The starting design is a nanobody against a plasmid stabilization protein from Agrococcus.

Target: MTLSDWSEHPAARAELLAAADRLPIDVASMLIDAAERAVEDVLAHPDAWPALSTAETNATIRRRTIRPFRMGVVYVVADQRVRVLAYAHERREPGYWASRIEDST

Starting binder: QVQLVETGGGLVQPGGSLKLSCAASGSNVPIYFEGWYRQAPGKQRELVATMTKRGLTSSEDSVKGRFTISRDNAKNTVYLQMNSLKPEDTAVYYCNAVTLDGGATEYWGQGTQVTVSS

Here is the predicted structure of the unmutated complex.
Amino acid sequence: MTLSDWSEHPAARAELLAAADRLPIDVASMLIDAAERAVEDVLAHPDAWPALSTAETNATIRRRTIRPFRMGVVYVVADQRVRVLAYAHERREPGYWASRIEDST
Amino acid sequence: QVQLVETGGGLVQPGGSLKLSCAASGSNVPIYFEGWYRQAPGKQRELVATMTKRGLTSSEDSVKGRFTISRDNAKNTVYLQMNSLKPEDTAVYYCNAVTLDGGATEYWGQGTQVTVSS
Repeated sequence: MTLSDWSEHPAARAELLAAADRLPIDVASMLIDAAERAVEDVLAHPDAWPALSTAETNATIRRRTIRPFRMGVVYVVADQRVRVLAYAHERREPGYWASRIEDST
Repeated sequence: QVQLVETGGGLVQPGGSLKLSCAASGSNVPIYFEGWYRQAPGKQRELVATMTKRGLTSSEDSVKGRFTISRDNAKNTVYLQMNSLKPEDTAVYYCNAVTLDGGATEYWGQGTQVTVSS
């Protein structure tokens, strides 16, 4: 299944920009490019990436890695749309983005 | 530094169309996120549509199927094609770009008024 419709939670965009802001310009450009490629991978194969263990939601939440930056695209699929909930560093507390499932419009 | 200039706003009847333009100048630094936002009187500014550096596009549900963001790289210009306009689309429309020139820097245009009224 390939999707083309997607949205990005405002907090997720803020996370990516904050991560880029902490890096030298060339590395920041590589991070943003890698994150966009990871979103393209998700759109091309929305169900191919590992599901995350979640305790408090019925939605299947998945994570696609952003290599080599130790970050991942955290997303759900609803109504044939990819909803990016987070660009999460691997050291962030698991599930910190869970409230964003209900916030997105 | 980047300068963003919006054009194409105006008065249009319900069901009509407008095409907004956002011309970028004054920089050779790549633009990584481009977006259109709008703000109606007494309301918060809201995201309308975005485009990534690689050309992925997204739009808010209220405008999905009616508004399309596109880009002409040769002209350094981003567009918002607005079809099937409704009175609730009345707002000031702003373009936004993000660049990396000493950190992630956001740039905003001055805005262009869109009024949908009979």

Numbering is sequential along each chain. The binder's CDR2 lies between target Trp6, on a strand, and the helix carrying Glu36 and Glu40, while CDR1 and CDR3 cover target Leu17 and Ile32. All structures and outcomes here are computed predictions, plausible but unmeasured. Each step modifies the best design so far, called the reference.

## Step 1: Thr50→Leu, Ser58→Leu

Binder Thr50 grazes target Arg13, and Ser58 hydrogen-bonds to the backbone of target Trp6. In the model, these replacements appear to compromise binding severely. No reliable pose emerges, so contacts cannot explain why.

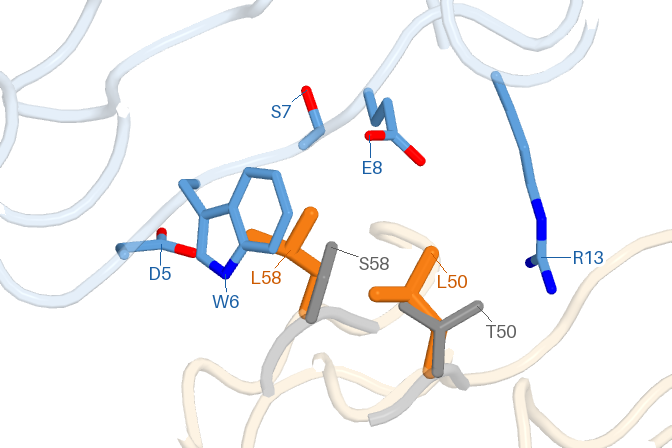
Ser58→Leu and Thr50→Leu overlaid on the earlier pose near target Trp6 and Arg13, with old side chains gray, new ones orange and target residues blue. In every panel, a dashed line is a polar contact in that particular model; a bond that most other predictions lack is treated as absent in the text.

## Step 2: Asn28→Thr, Phe33→Tyr, Ser58→Leu

Asn28 has no stable contact, Phe33 rests against target Arg13, Leu16, Leu17 and Ile32, and Ser58 meets Trp6. With these replacements, predicted affinity climbs, and all three carry forward. Thr28 stays free, Tyr33 keeps Arg13 and Leu17, and Leu58 covers target Trp6 and Ser7. Leucine may suit the tryptophan ring, though its effect is not isolated.

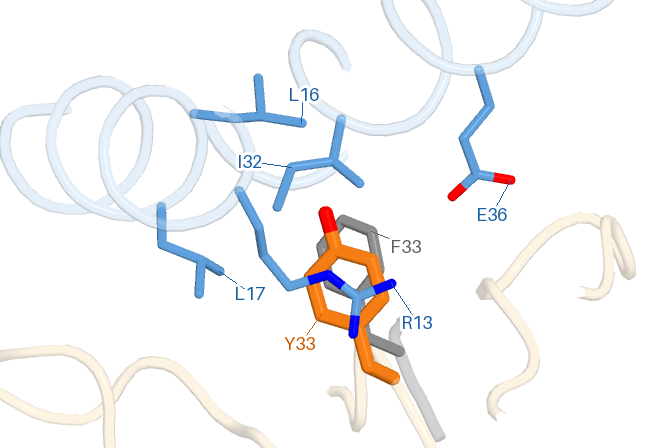
Phe33→Tyr beside target Arg13, Leu17 and Ile32.

## Step 3: Tyr33→Val, Thr50→Trp

Tyr33 lies against target Arg13 and Leu17, and Thr50 hydrogen-bonds to Arg13. Incorporating this pair is expected to reduce affinity. Trp50 reaches target Glu8 and Arg13, but Val33 only brushes Arg13, so the added bulk may not repay the lost packing and hydrogen bond.

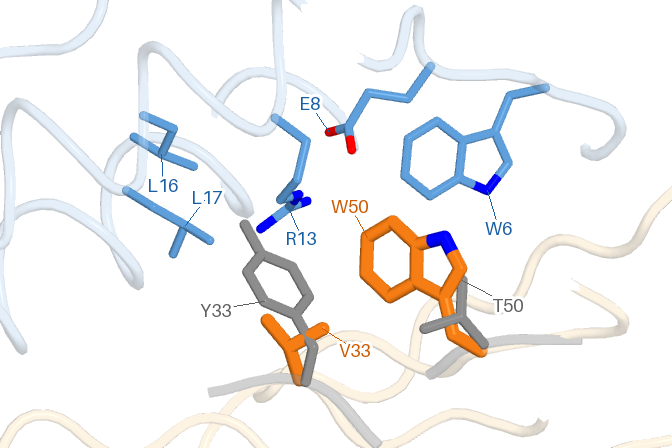
Tyr33→Val and Thr50→Trp near target Glu8, Arg13 and Leu17.

## Step 4: Tyr33→Trp, Gly55→Leu

Tyr33 contacts target Arg13 and Leu17, while Gly55 skims Glu36. Carrying both replacements, the binder is predicted to be greatly impaired relative to the reference. It has no dependable pose, so crowding by the larger side chains is only a guess.

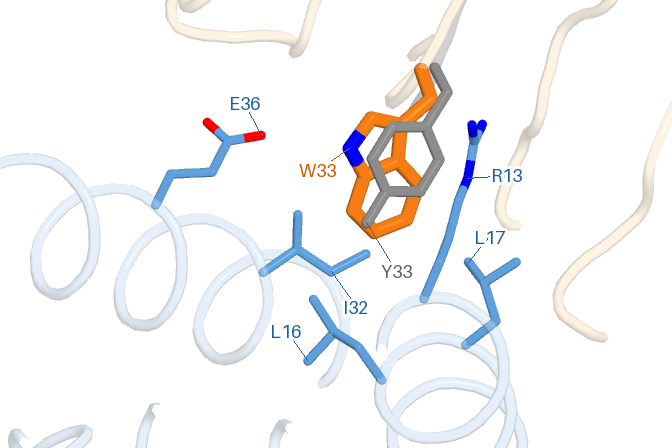
Tyr33→Trp with target Arg13, Leu16 and Leu17.

## Step 5: Tyr33→Phe, Thr52→Ser, Leu58→Ser

Tyr33 meets target Arg13 and Leu17, Thr52 hydrogen-bonds to Glu36, and Leu58 covers Trp6 and Ser7. The computed verdict is strongly detrimental. Ser52 keeps the hydrogen bond, but Phe33 loses stable contact and Ser58 retains only Trp6, suggesting that thinner packing is the cost.

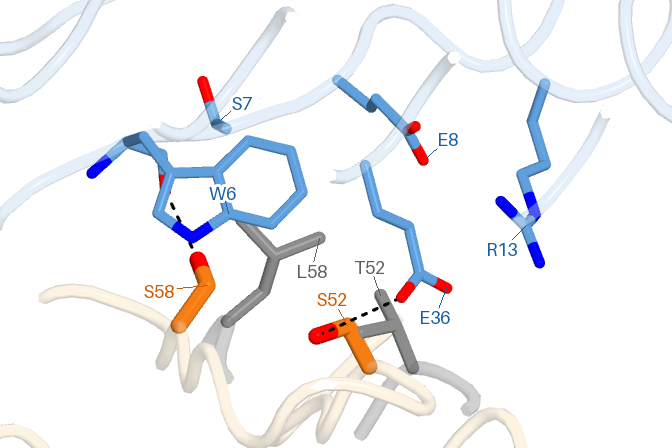
Leu58→Ser and Thr52→Ser near target Trp6, Ser7 and Glu36.

## Step 6: Lys53→Ser, Thr57→Arg, Thr99→Pro

Lys53 and Thr57 make backbone hydrogen bonds to target Glu36 and Trp6 respectively, while binder Thr99 has no lasting contact. As modelled, the replacements make the nanobody bind far worse. No credible pose results, though proline might distort CDR3, or the other changes might unsettle CDR2.

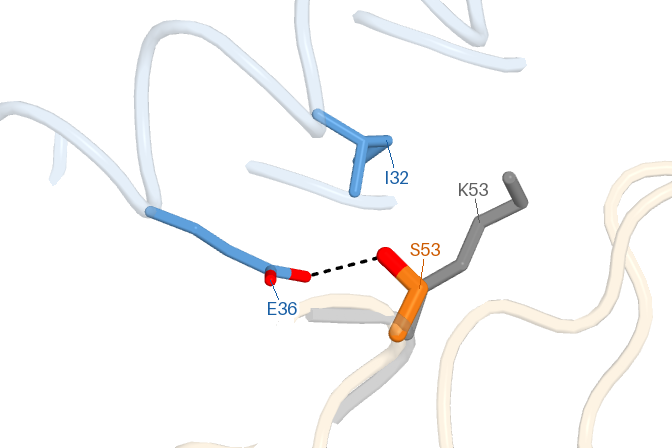
Lys53→Ser beside target Ile32 and Glu36.

## Step 7: Tyr33→His, Arg54→Gly, Leu100→Glu

Tyr33 touches target Arg13 and Leu17, Arg54 forms salt bridges with target Asp33 and Glu40, and Leu100 contacts target Leu17, Ala20 and Asp21. By prediction, this set badly compromises binding. The binder cannot be placed reliably. Removing a positive charge from an acidic helix face and putting a carboxylate near Asp21 could both hurt.

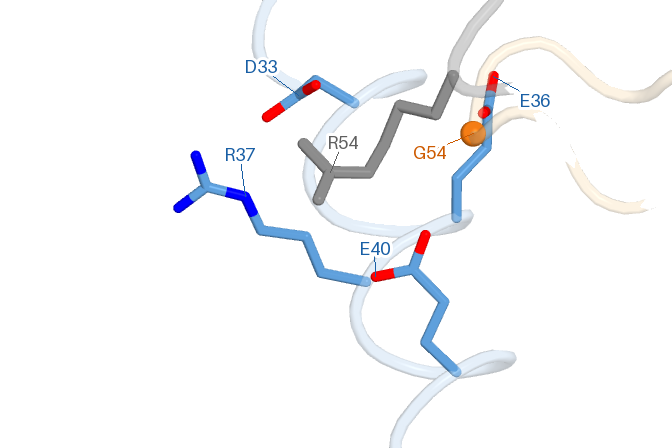
Arg54→Gly overlaid on the earlier pose, with target Asp33, Glu36 and Glu40.

## Step 8: Thr50→Asp, Thr52→Pro, Leu58→Phe

Thr50 and Thr52 hydrogen-bond to target Arg13 and Glu36 respectively, and Leu58 covers Trp6 and Ser7. Where these replacements are made, computed affinity falls steeply. No trustworthy pose remains. Proline lacks threonine's hydroxyl and constrains the backbone, making it one suspect.

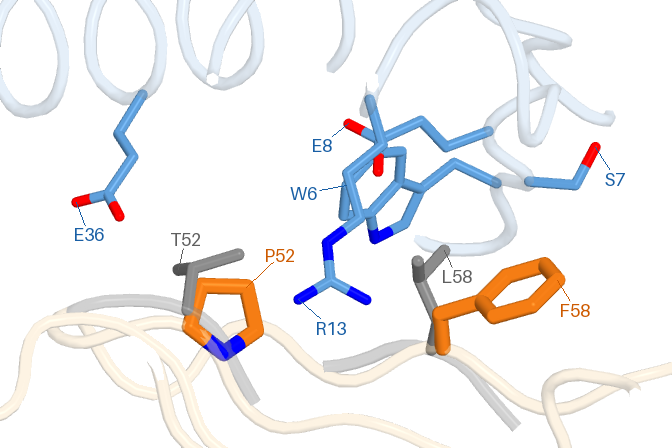
Leu58→Phe and Thr52→Pro near target Trp6 and Glu36.

## Step 9: Gly55→Lys, Ala104→Trp

Gly55 grazes target Glu36, and Ala104 sits on target Leu17. Incorporating both is predicted to reduce affinity sharply. Lys55 finds no steady partner, and Trp104 contacts Leu17 and Asp21 while binder Leu100 loses Leu17. Tryptophan may displace its neighbor, or CDR2 may need glycine's flexibility.

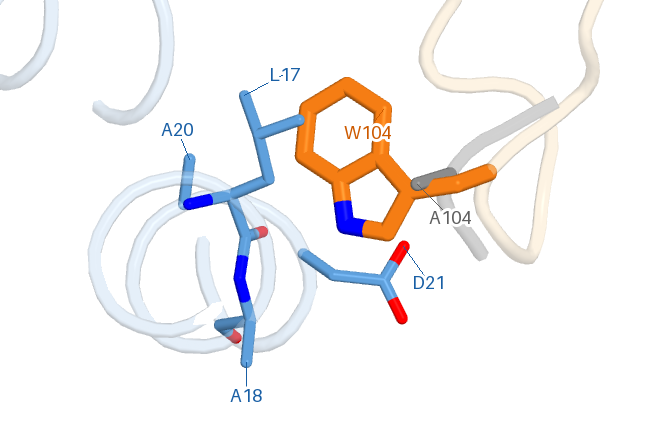
Ala104→Trp beside target Leu17 and Asp21.

## Step 10: Thr50→Leu, Thr52→Tyr, Thr105→Lys

Thr50 hydrogen-bonds to target Arg13 and Thr52 to target Glu36, while Thr105 has no stable contact. With these replacements, the binder improves in modelled binding and becomes the reference.

Leu50 rests on Arg13, and Lys105 stays free. Tyr52 fits against target Trp6, Glu8 and Glu36, hydrogen-bonding to Glu8 and Arg13, and this wider reach plausibly helps. Binder Tyr32 also switches its hydrogen bond from target Ser29 to the Arg13 backbone. Both leucines from step 1 are now present, so their effect seems to depend on context.

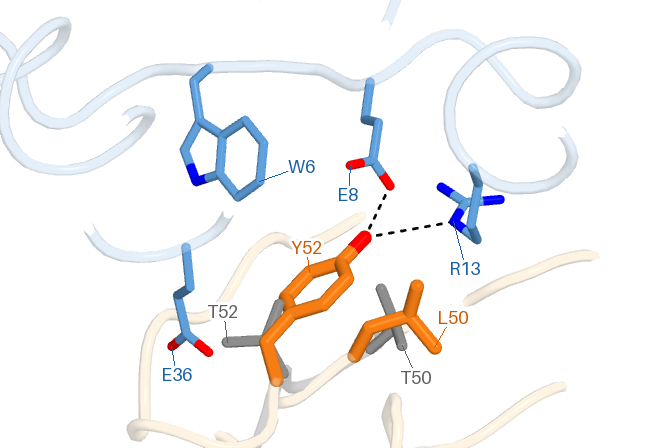
Thr52→Tyr and Thr50→Leu among target Trp6, Glu8, Arg13 and Glu36.

## Step 11: Tyr33→Trp, Arg54→Ala, Leu58→Ile

Tyr33 touches target Arg13, Arg54 pairs with Glu40, and Leu58 meets Trp6. The model has this variant binding much worse. Trp33 adds target Leu17 and Ile58 adds Ser7, but Ala54 loses the salt bridge and binder Tyr32 leaves Arg13. Those losses probably outweigh the extra packing.

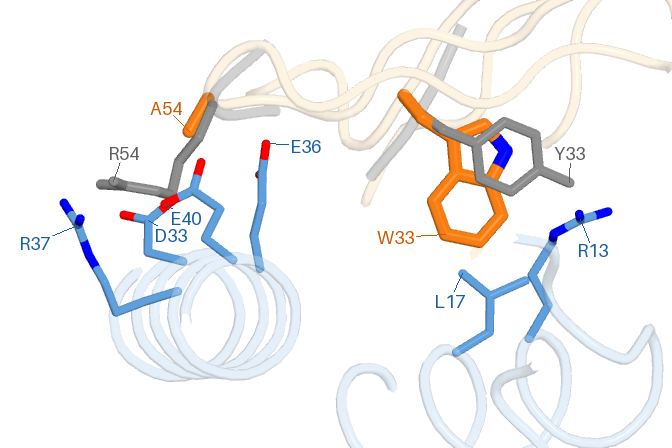
Arg54→Ala and Tyr33→Trp with target Arg13, Glu36 and Glu40.

## Step 12: Tyr33→Trp, Arg54→Tyr, Leu100→Trp

Tyr33 meets target Arg13, Arg54 bridges to Glu40, and Leu100 covers target Ala28 and Ile32. In the calculation, the trio appears to weaken binding greatly. Trp33 adds target Leu16 and Leu17, Tyr54 hydrogen-bonds to target Asp33, and Trp100 moves to target Ile25. Again the Glu40 bridge and Tyr32's hold on Arg13 vanish, and aromatic bulk seems a poor substitute.

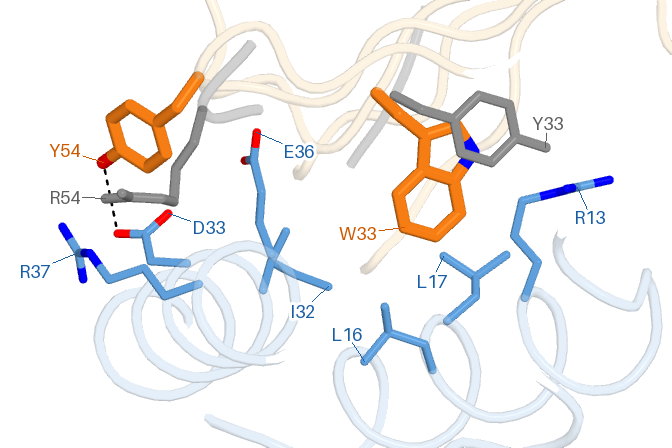
Arg54→Tyr and Tyr33→Trp near target Leu17, Asp33 and Glu36.

## Step 13: Leu58→Ser, Asp101→Tyr

Leu58 rests on target Trp6, and Asp101 just reaches target Ile25. With this pair, expected affinity drops steeply. Ser58 still meets Trp6 and Tyr101 settles against Ile25, but binder Tyr32 and Tyr52 lose their hydrogen bonds to Arg13. Leucine may help keep that network in place.

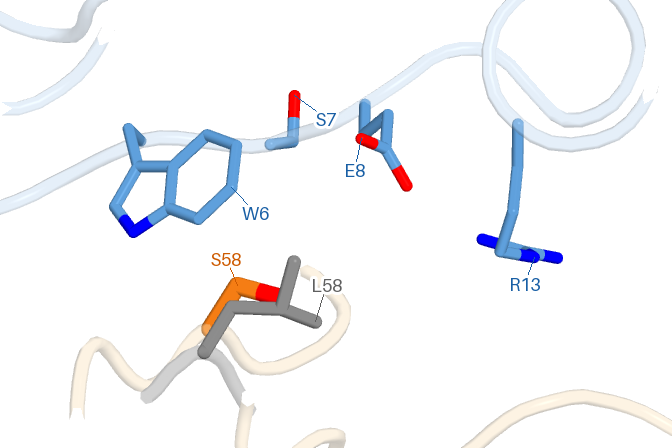
Leu58→Ser beside target Trp6 and Ser7.

## Step 14: Pro30→Ile, Leu50→Thr, Tyr52→Ser

Pro30 contacts target Ile25 and Ser29, Leu50 touches Arg13, and Tyr52 spans Trp6, Glu8 and Glu36. Incorporating these replacements is predicted to lower affinity. Ile30 disengages, while Thr50 and Ser52 hydrogen-bond to Arg13 and Glu36 respectively. Serine's failure to reach Trp6 and Glu8 may contribute.

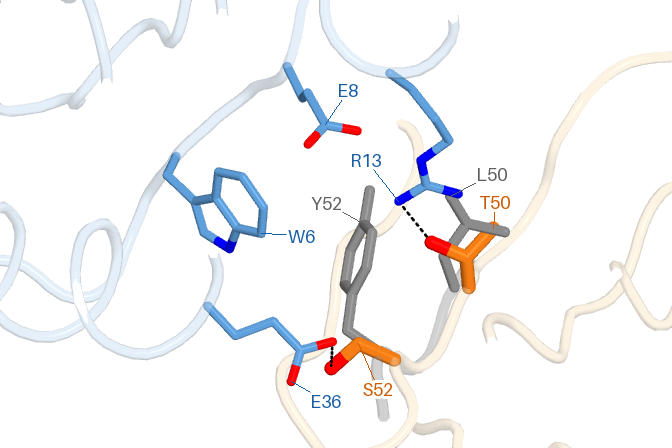
Tyr52→Ser and Leu50→Thr with target Glu8, Arg13 and Glu36.

## Step 15: Tyr52→Lys, Gly102→Ala

Tyr52 hydrogen-bonds to target Glu8 and Arg13, while Gly102 has no regular partner. Carrying both replacements, the binder surpasses the reference in predicted binding and takes its place. Lys52 keeps the packing against Trp6 and Glu36 and forms a salt bridge with Glu8, which likely outweighs repulsion from nearby Arg13. Ala102 makes no stable contact, though an effect on loop shape remains possible.

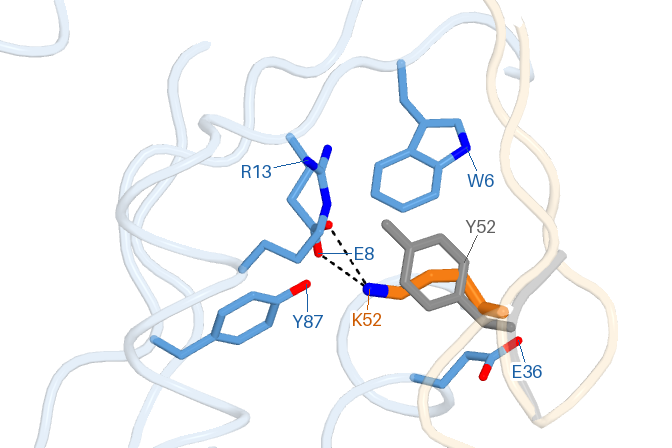
Tyr52→Lys among target Trp6, Glu8, Arg13 and Glu36.

## Step 16: Tyr32→Glu, Arg54→Trp, Leu56→Val

Tyr32 nestles among target Arg13, Leu16, Leu17 and Ile32, Arg54 pairs with Glu40, and Leu56 lies against target Trp6, Val39 and Leu43. The model judges the variant highly detrimental. The pose changes, with Trp54 taking over Trp6 and Val39, Val56 moving to Leu17, and Glu32 facing like charges at target Asp33 and Glu36. The original pose may depend on the hydrophobic anchors that were replaced.

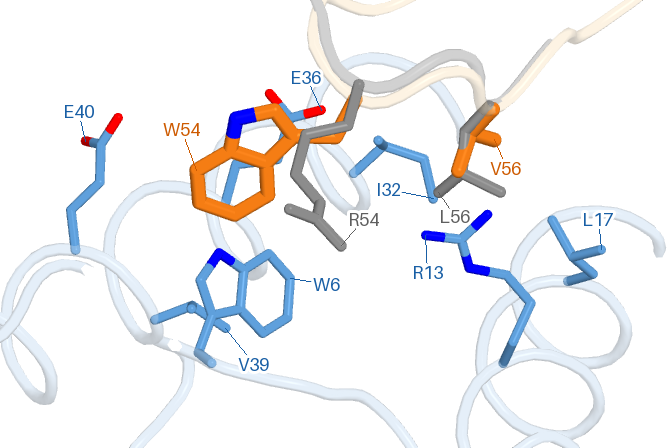
Arg54→Trp and Leu56→Val near target Trp6, Leu17 and Val39, with the old binder overlaid on the new pose.

## Step 17: Tyr32→Phe, Arg54→Lys, Leu56→Phe

Tyr32 bonds to the backbone of target Arg13, Arg54 bridges to Glu40, and Leu56 contacts Trp6, Val39 and Leu43. According to the prediction, these replacements severely compromise binding. No convincing pose remains. The missing hydroxyl, shorter cation or bulkier ring could each matter, conservative as they look.

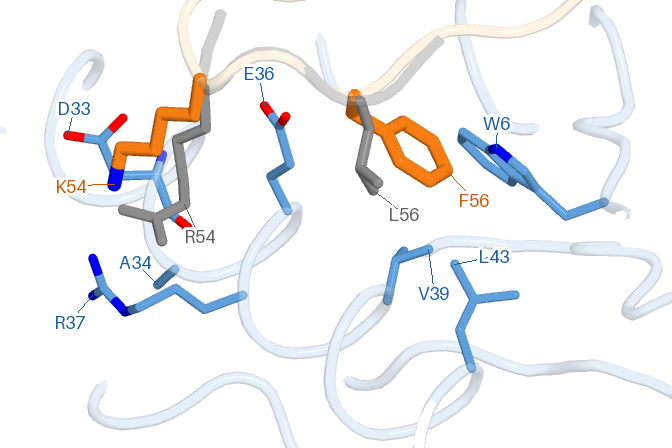
Leu56→Phe and Arg54→Lys overlaid on the earlier pose, near target Trp6, Glu36 and Val39.

## Step 18: Leu50→Thr, Lys52→Ser, Leu58→Ser

Leu50 touches target Arg13, Lys52 pairs with Glu8, and Leu58 covers Trp6. With all three replaced, modelled affinity plunges. The pose shifts, Ser52 bonds to Glu36 without reaching Glu8, and binder Tyr32 returns from Arg13 to target Ser29. Small polar side chains probably underfill this region.

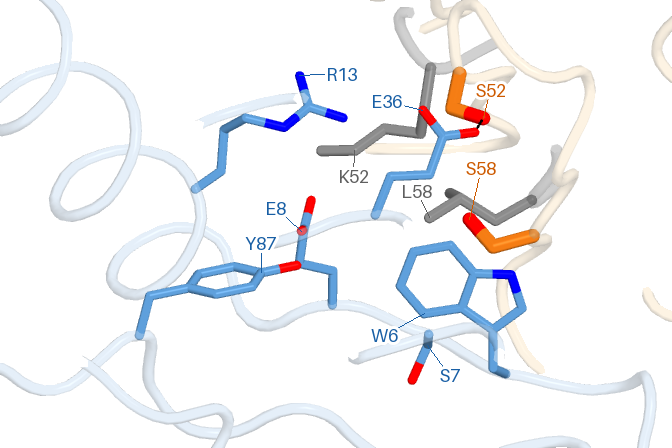
Lys52→Ser and Leu58→Ser near target Trp6, Glu8 and Glu36.

## What this target favors

The best design comes from step 15 and is predicted to bind far better than the start. It carries Asn28→Thr, Phe33→Tyr, Thr50→Leu, Thr52→Lys, Ser58→Leu, Gly102→Ala and Thr105→Lys.

Final binder: QVQLVETGGGLVQPGGSLKLSCAASGSTVPIYYEGWYRQAPGKQRELVALMKKRGLTLSEDSVKGRFTISRDNAKNTVYLQMNSLKPEDTAVYYCNAVTLDAGAKEYWGQGTQVTVSS

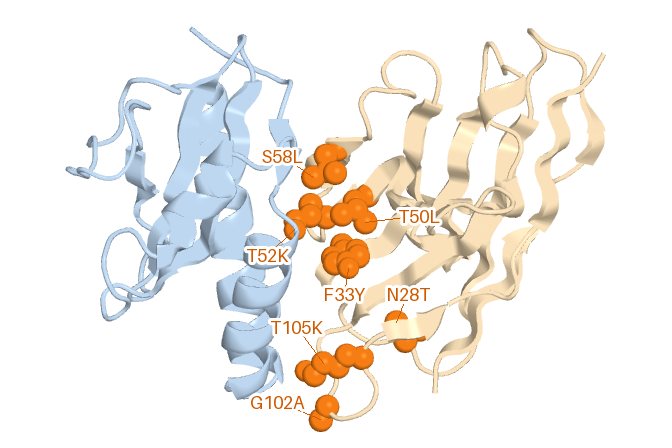
The final complex, with the target pale blue, the binder pale orange and side chains differing from the start as orange spheres.

The predictions favor a CDR2 that offers long, positive side chains to the target's acidic residues: Lys52 to Glu8, Lys53 to Asp33 and Arg54 to Glu40. Around them, they favor leucines at binder positions 50, 56 and 58 against target Arg13 and Trp6, with Gly55 and Thr57 making backbone hydrogen bonds. Binder Tyr32, Tyr33 and Leu100 cover the neighboring target surface around Arg13, Leu17 and Ile32.

They disfavor combinations that put serine at binder position 52 or 58, put tryptophan at 33, or replace Tyr32, Arg54, Gly55 or Leu56. Since every step changes several residues, these preferences are best treated as belonging to the combination rather than to any one replacement.